# Reading a nanobody's interface with a BrnT family toxin

The target is a BrnT family toxin from Luteibacter.

Target sequence: MAIHFEWDETKALANKAKHGVSFRSALAVFLDAHALDRHDKGDHTEDRFVTLGLVQGYLLVVVYTLRHDAVRLISAREATRHEAIPYWKHRSIHARP

Starting nanobody, numbered sequentially along the chain: QVQLQESGGGLVQAGGSLRLSCAASGTIFSIDSGGWYRQAPGKEREFVAAIYPGNPTEYADSVKGRFTISRDNAKNTVYLQMNSLKPEDTAVYYCAVIAFDLKVGRFALYWGQGTQVTVSS

Predicted structure:
């Protein structure tokens, strides 16, 4: 079973310049078994989804849409301190040692 | 069609070692990231280890110091060296990789089908 990824390369370069995060490196957020996901309501014709997950010790916020054959990345950035609180609270409950 | 095949599982006594392999077949150009996960009966799948571009690694606390994730990009294979095994390590182990598929021209996330590891006391 495979999940394919895609993005606009111009937007990826802009995201890297603005946030310091490449879309390629951000894909590893989908490997985090403890990621928090939510549906971000905004546009009736295209739903957005947000995944908050740990990549190489960095907590990332990755925004994407679902296309019929792929996950399309829209933005990726490091989470703020405030956003990190619920992630670490959730992870301590479910990932206990 | 790209597939992951886990191997190296089996039955081992506590204190023993196993080496799991996760080989990607098909039109994979390279593996960017890989991970190992496990699921014991009646439990949710849990994170074990991950390896990222440039070879930084991350481990679950329960396996640190005992397990080592690694990869061989020439073979498109991710490994999990499992030392000092405990009965609590008994589970089906799954690998996952993020890799570039040459035929499709996209990065993709692939999951393996799992390999059983059983650690007897």
């Amino acid at each position: 079973m495979a999940i394919h990824f895609e993005w606009d390369e111009t937007k990826a370069l802009a995201n890297k310049a603005k946030h310091g995060v490449s879309f390629r490196s951000a894909l590893a957020v989908f490997l985090d078994a403890h990621a928090l996901d939510r549906h971000d309501k905004g546009d009736h014709t295209e739903d957005r989804f947000v995944t908050l997950g740990l990549v190489q010790g960095y907590l990332l916020v990755v925004v994407y849409t679902l296309r019929h054959d792929a996950v399309r990345l829209i933005s990726a950035r490091e989470a703020t301190r405030h956003e990190a609180i619920p992630y670490w609270k959730h992870r301590s409950i479910h990932a206990r040692p | 069609q790209v597939q992951l095949q886990e191997s190296g599982g089996g039955l081992v006594q506590a204190g023993g070692s196993l080496r799991l392999s996760c080989a990607a077949s098909g039109t994979i150009f390279s593996i960017d990231s890989g991970g190992w996960y496990r699921q014991a009966p009646g439990k949710e799948r849990e994170f074990v280890a991950a390896i990222y571009p440039g070879n930084p690694t991350e481990y679950a606390d329960s396996v640190k110091g005992r397990f080592t994730i690694s990869r061989d990009n020439a073979k498109n294979t991710v490994y999990l060296q499992m030392n000092s095994l405990k009965p609590e390590d008994t589970a089906v182990y799954y690998c996952a990789v993020i890799a570039f598929d040459l035929k499709v021209g996209r990065f993709a996330l692939y999951w393996g089908q799992g390999t059983q590891v059983t650690v007897s006391s």

Every structure here, and every gain, loss or lack of change in binding, is a computational estimate rather than a measurement.

## CDR2 and the CDR3 strand

Binder Tyr52 touches target Ala28, Val55 and Gln56, while binder Pro56, Val104 and Tyr110 touch target Gln56, His4 and Ala2, respectively. Is a mutant with isoleucine in place of Tyr52, valine for Pro56, alanine for Val104 and arginine for Tyr110 expected to enhance or reduce affinity?

Prediction: Expected to reduce it greatly, so the starting design remains the baseline. Ile52 reaches only target Gln56, suggesting that the ring's wider coverage matters.

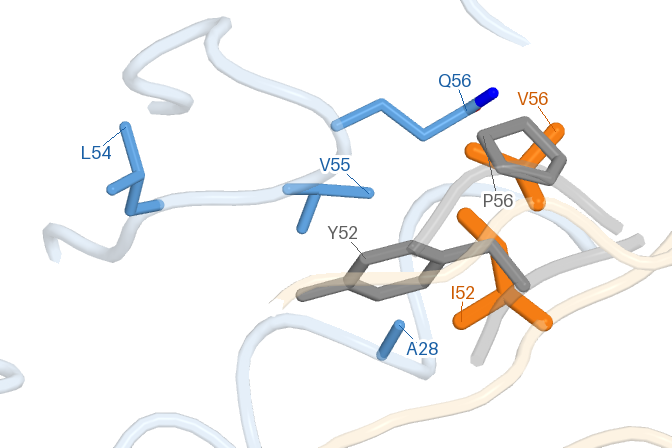
Positions 52 and 56 near target Ala28, Val55 and Gln56, with the old side chains gray, the new isoleucine and valine orange, and target residues blue. In every panel, a dashed line is a polar contact in that particular model; a bond that most other predictions lack is treated as absent in the text.

Binder Ile98 rests on target Leu27, Ala28 and Leu31. Binder Phe107 pairs backbones with target Phe5 and contacts Trp7, Arg24 and Leu27. Do tryptophan in place of Tyr52, glutamine for Ile98, phenylalanine for Val104 and glycine for Phe107 make a better or worse binder?

Prediction: A much worse binder. The pose shifts and Gly107 makes no lasting contact, so the missing ring may have been an anchor.

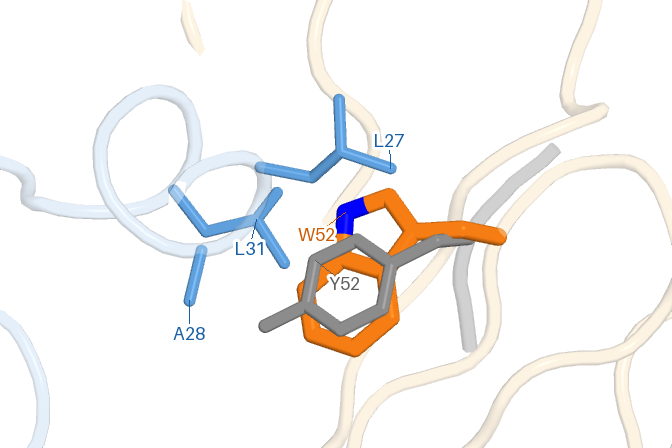
Tryptophan in place of Tyr52 near target Leu27, Ala28 and Leu31, with the old binder overlaid on the new pose.

Binder Arg106 forms salt bridges with target Glu6 and Asp69. With tryptophan in place of Arg106, isoleucine for Val104, glycine for Phe107 and serine for Tyr110, is the target held more firmly than by the baseline?

Prediction: No, far less firmly. No reliable binding arrangement emerges, so contacts cannot explain the loss.

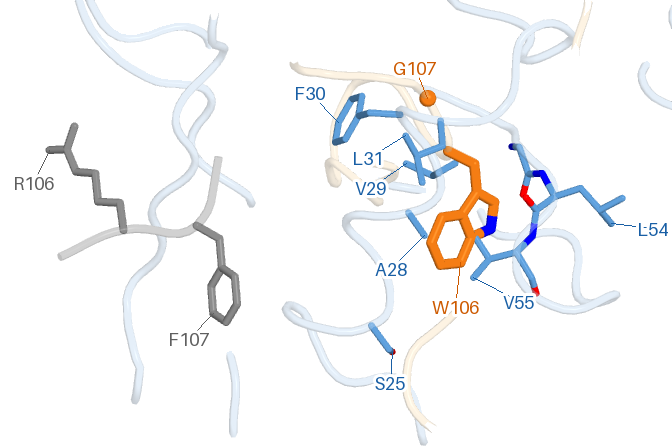
Binder Trp106 and Gly107 overlaid on the baseline pose, with target Ala28, Phe30, Leu31 and Val55.

Binder Tyr52 and Pro56 share target Gln56, and binder Phe107 reaches target Trp7. How do valine in place of Tyr52, phenylalanine for Pro56, alanine for Val104 and asparagine for Phe107 change affinity?

Prediction: They probably lower it sharply. Asn107 keeps the backbone bond but loses target Trp7 and Arg24, and Val52 loses target Val55. Backbone pairing alone seems insufficient.

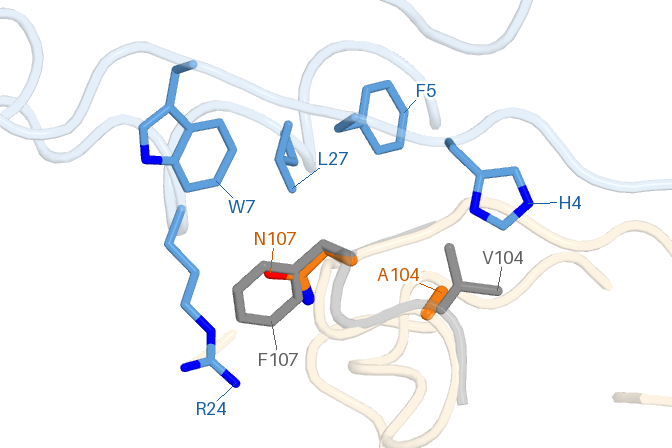
Binder Asn107 and Ala104 with target His4, Phe5, Trp7 and Leu27.

Binder Ala108 lies against target His4, near the salt bridges of binder Arg106. Is the combination of phenylalanine in place of Tyr52, glutamate for Arg106, leucine for Phe107 and valine for Ala108 expected to be affinity-enhancing or affinity-reducing?

Prediction: Expected to be strongly reducing. The binder's placement is uncertain, though repulsion between Glu106 and target Glu6 and Asp69 is plausible.

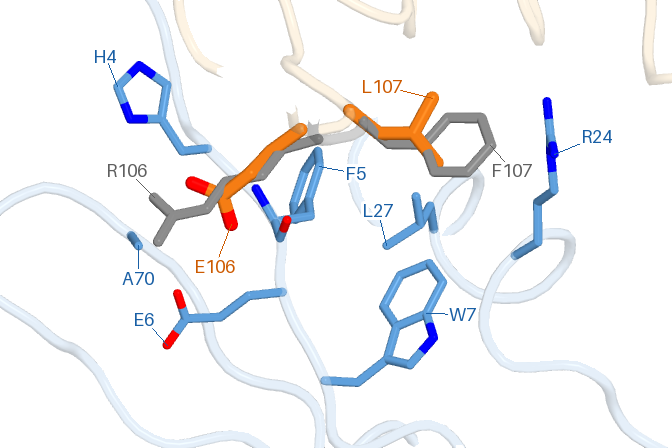
Binder Leu107 and Glu106 with target Glu6, Trp7 and Arg24.

Binder Leu109 pairs backbones with target Ile3 and nestles among Ile3, Phe5 and Phe30. Do isoleucine in place of Leu109, tyrosine for Val104, isoleucine for Arg106 and tyrosine for Phe107 improve or worsen the binder?

Prediction: They worsen it considerably. Tyr107 keeps the ring's contacts and hydrogen-bonds to target Arg24, but Ile106 forms no salt bridges, Tyr104 has no stable partner, and the Ile109 side chain trades target Ile3 for Leu31. Those losses probably dominate.

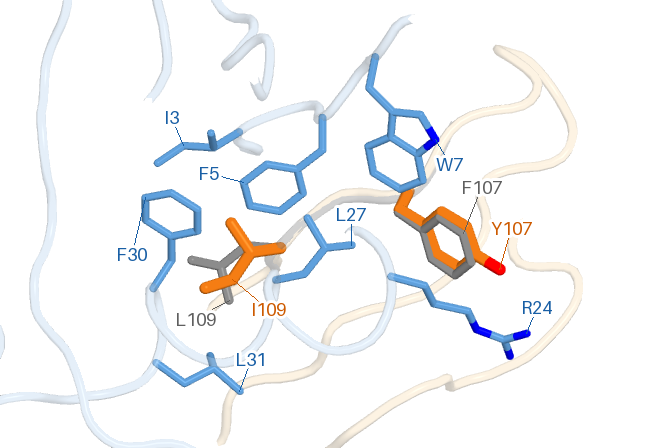
Binder Tyr107 and Ile109 with target Ile3, Trp7, Arg24 and Phe30.

## The target helix and His4

Binder Ser33 grazes target Ala28 and Leu31, on the helix that binder Ile98 covers. With threonine in place of Ser33, leucine for Pro56, valine for Ile98 and glycine for Tyr110, is the target bound more firmly?

Prediction: No, much less firmly. Val98 loses target Ala28, Leu56 and Gly110 only skim the surface, and binder Glu58 loses its salt bridge to target Arg91. Thinner packing may be responsible.

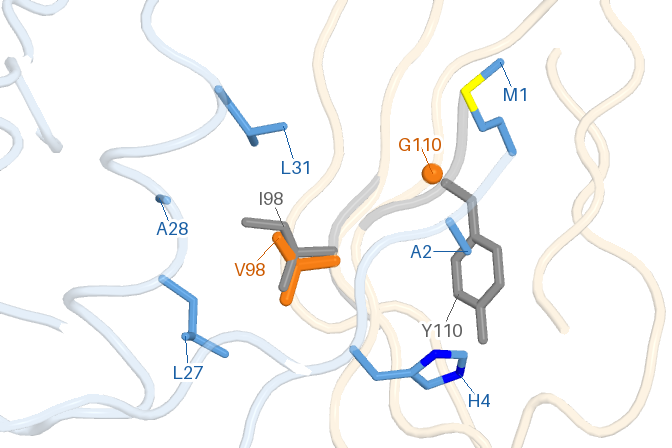
Binder Val98 and Gly110 with target Ala2, Leu27, Ala28 and Leu31.

Binder Gly54 has no regular partner, whereas binder Arg106 and Ala108 engage target Glu6 and His4, respectively. How do aspartate in place of Ser33, asparagine for Gly54, lysine for Arg106 and serine for Ala108 change affinity?

Prediction: They probably raise it, and all four edits enter the baseline. Asp33 forms a salt bridge with target Arg24, Ser108 hydrogen-bonds to target His4, and Lys106 lies along target His4, Phe5 and Glu6, still bridging to Glu6. The added polar pairs may explain the gain, which comes despite binder Glu58 losing target Arg91.

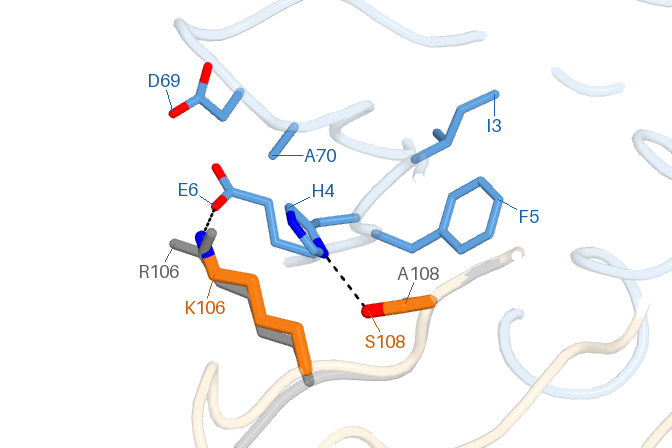
Binder Lys106 and Ser108 with target His4, Glu6 and Asp69.

Binder Pro53 brushes target Arg24, and binder Ser108 now bonds to target His4. Are phenylalanine in place of Pro53, leucine for Phe107, alanine for Ser108 and valine for Tyr110 expected to enhance or reduce affinity?

Prediction: Expected to reduce it. Phe53 settles against target Arg24 and Ser25, apparently too little to offset Leu107 missing target Trp7, Ala108 lacking the hydrogen bond and Val110 making scant contact.

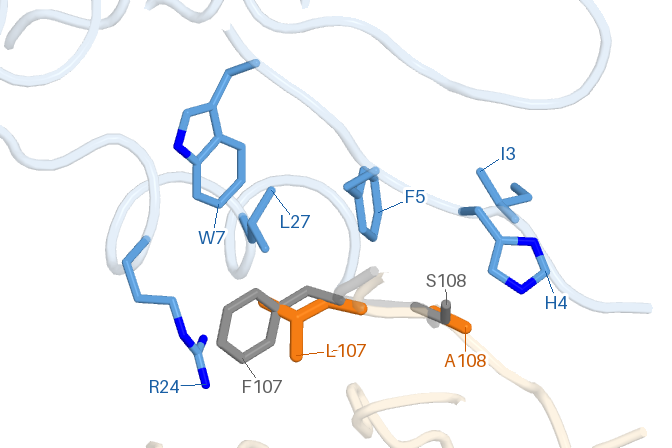
Binder Leu107 and Ala108 with target His4, Trp7 and Leu27.

Binder Asp33 pairs with target Arg24, and binder Val104 and Ser108 touch target His4. Do tyrosine in place of Asp33, alanine for Pro53, isoleucine for Val104 and phenylalanine for Ser108 make a better or worse binder?

Prediction: A worse binder. Tyr33 meets target Ala28, and Phe108 meets target Ala2 and His4, but this packing seems a poor substitute for a salt bridge and a hydrogen bond.

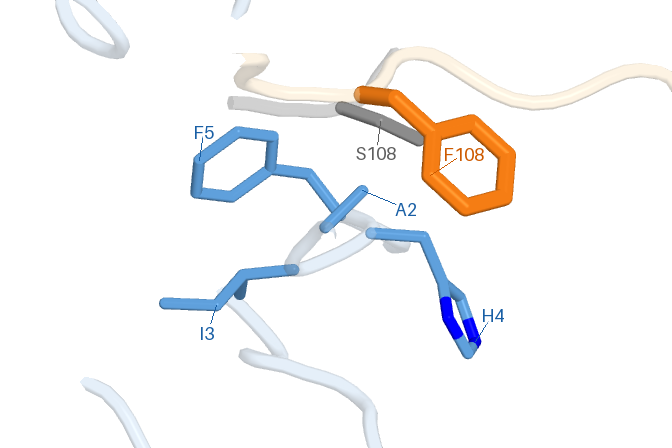
Phenylalanine in place of Ser108 near target Ala2 and His4.

Binder Tyr52 now contacts target Ala28 and Gln56, and binder Ile98 contacts target Leu27 and Leu31. With serine in place of Tyr52, threonine for Ile98, arginine for Lys106 and alanine for Ser108, is the target held more firmly?

Prediction: No, far less firmly, and without a dependable pose. Arg106 and Ala108 were compatible with the starting interface, so suspicion falls on the small polar residues at 52 and 98.

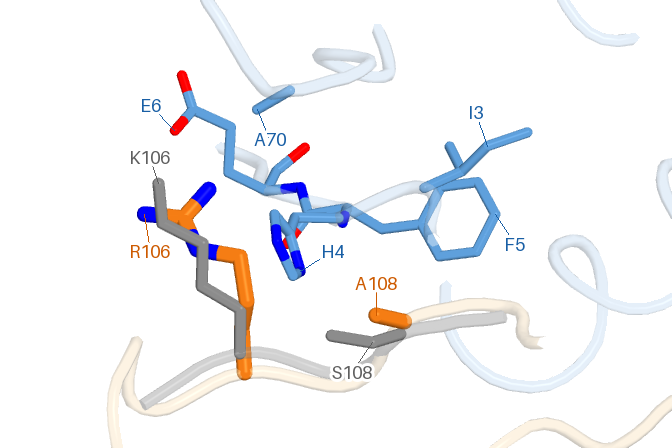
Binder Arg106 and Ala108 overlaid on the baseline pose, with target His4, Phe5 and Glu6.

## Around target Arg24, Gln56 and Glu6

Binder Ser30 lacks a steady partner, binder Glu58 hydrogen-bonds to the target Gln56 backbone, and binder Pro53 and Phe107 border target Arg24. How do arginine in place of Ser30, aspartate for Pro53, threonine for Glu58 and tyrosine for Phe107 change affinity?

Prediction: They probably raise it, and this mutant becomes the baseline. Asp53 adds a salt bridge to target Arg24, Tyr107 preserves the ring's contacts, and Arg30 and Thr58 touch little or nothing. Better charge matching is a plausible reason, although no edit is tested alone.

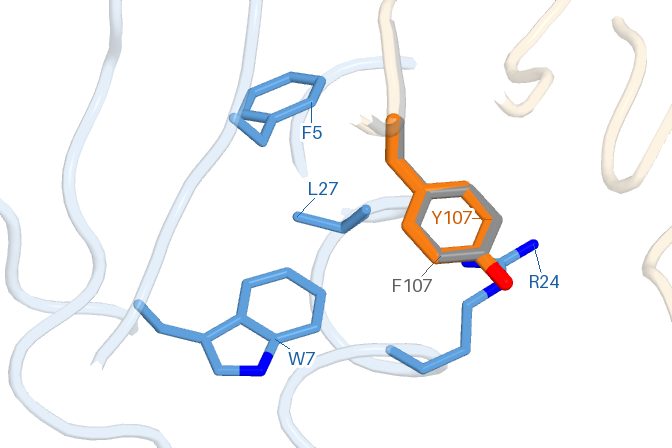
Tyrosine in place of Phe107 with target Phe5, Trp7, Arg24 and Leu27.

Binder Tyr52 spans target Ala28, Val55 and Gln56, bonding to the Gln56 backbone. Are arginine in place of Tyr52, leucine for Pro56, alanine for Ser108 and lysine for Tyr110 expected to enhance or reduce affinity?

Prediction: Expected to reduce it greatly. Arg52 retains only packing with target Gln56, Leu56 hardly reaches it, and Ala108 loses the bond to target His4. These losses likely add up.

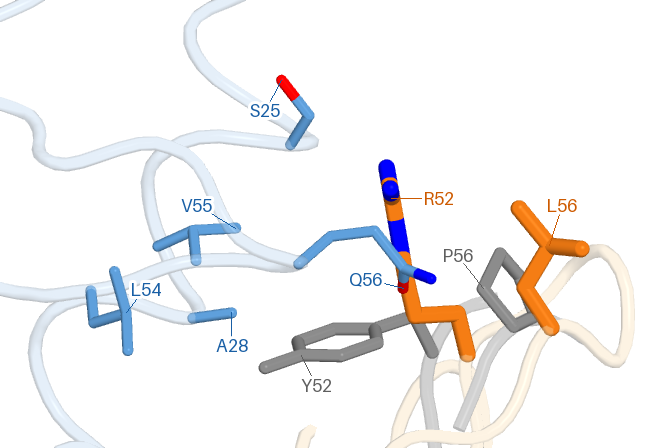
Binder Arg52 and Leu56 with target Ala28, Val55 and Gln56.

Binder residues 106 to 109 run alongside target Ile3 to Glu6. Do arginine in place of Lys106, leucine for Tyr107, aspartate for Ser108 and phenylalanine for Leu109 make a better or worse binder?

Prediction: A far worse binder. The mutant cannot be placed with confidence, leaving the structural cause unresolved.

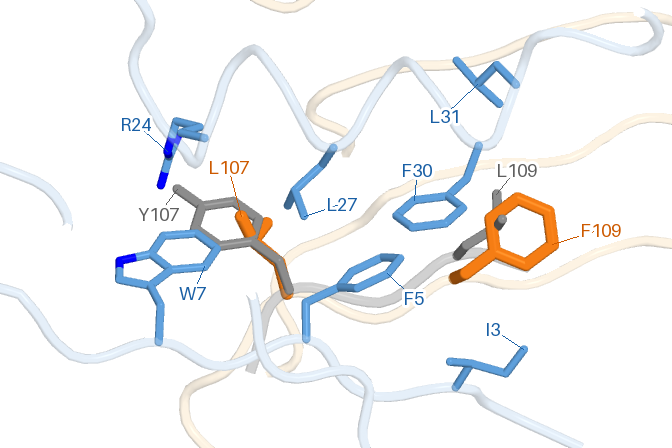
Binder Leu107 and Phe109 with target Ile3, Phe5, Trp7 and Phe30.

Binder Asp53 and Tyr107 both engage target Arg24. With glutamate in place of Asp53, glutamine for Tyr107, valine for Ser108 and isoleucine for Leu109, is the target bound more firmly?

Prediction: No, less firmly. Glu53 keeps the salt bridge, so the cost probably lies in CDR3: Gln107 loses target Trp7 and Arg24, Val108 loses the bond to target His4, and the Ile109 side chain leaves target Ile3.

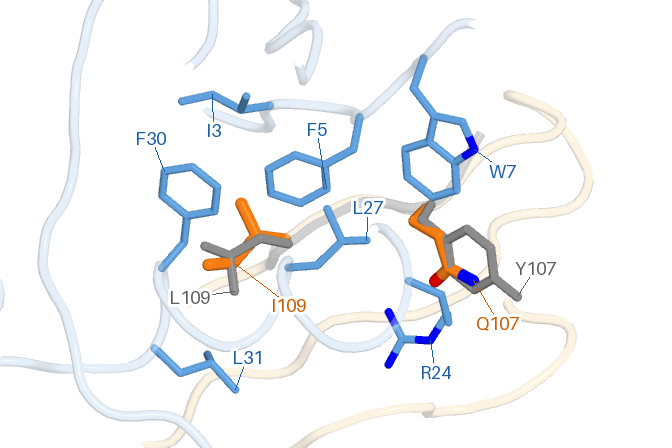
Binder Gln107 and Ile109 with target Ile3, Trp7, Arg24 and Leu31.

Binder Lys106 bridges to target Glu6 and Asp69, and binder Asp53 to target Arg24. How do tryptophan in place of Asp53, aspartate for Pro56, threonine for Ile98 and tyrosine for Lys106 change affinity?

Prediction: They probably lower it steeply. Tyr106 still touches target His4 and Glu6, but neither new ring can form salt bridges, and Thr98 loses target Leu27. Lost charge pairing and lost packing may both contribute.

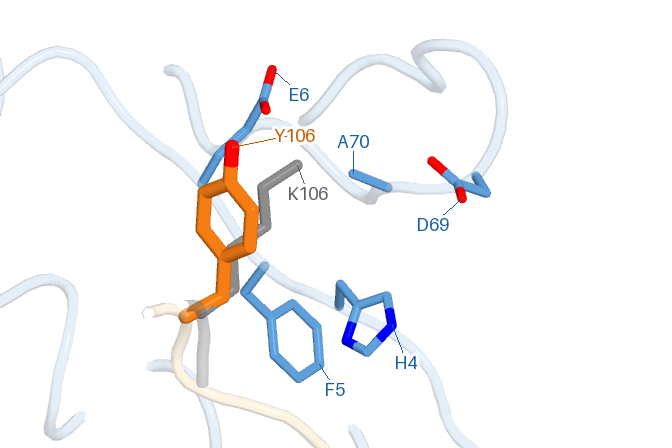
Tyrosine in place of Lys106 near target His4, Glu6 and Asp69.

## The whole interface

The best predicted design differs from the start by Arg30, Asp33, Asp53, Asn54, Thr58, Lys106, Tyr107 and Ser108, and its interface is modelled with confidence.

Final sequence: QVQLQESGGGLVQAGGSLRLSCAASGTIFRIDDGGWYRQAPGKEREFVAAIYDNNPTTYADSVKGRFTISRDNAKNTVYLQMNSLKPEDTAVYYCAVIAFDLKVGKYSLYWGQGTQVTVSS

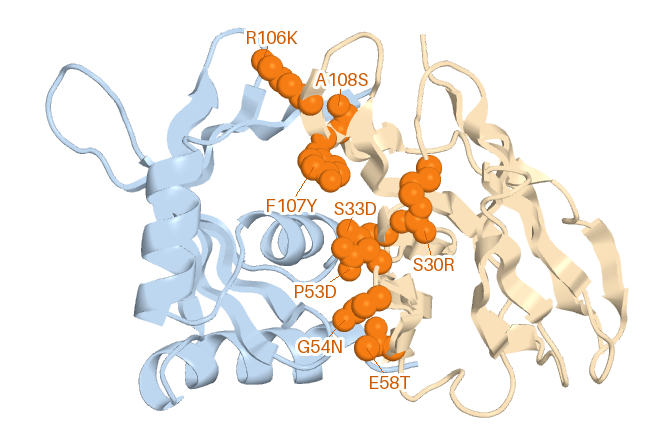
The final complex, with the target pale blue, the binder pale orange and side chains that differ from the start as orange spheres.

The predictions favor a CDR3 whose backbone pairs with target Phe5 and Ile3 through binder positions 107 and 109. Along it, they favor a positive charge at 106 for target Glu6 and Asp69, an aromatic ring at 107 for target Trp7, Arg24 and Leu27, serine at 108 for target His4, and leucine at 109 for the hydrophobic patch around target Phe30.

Elsewhere, they favor acidic binder residues at 32, 33 and 53 around target Arg24, binder Ile98 and Tyr37 against target Leu31, binder Tyr52 and Pro56 against target Gln56, and binder Val104 and Tyr110 against target His4 and Ala2.

They argue against removing the ring at 107 or the positive charge at 106, replacing Tyr52, or making 98 smaller or polar. Because the edits always come in groups, each preference is an inference.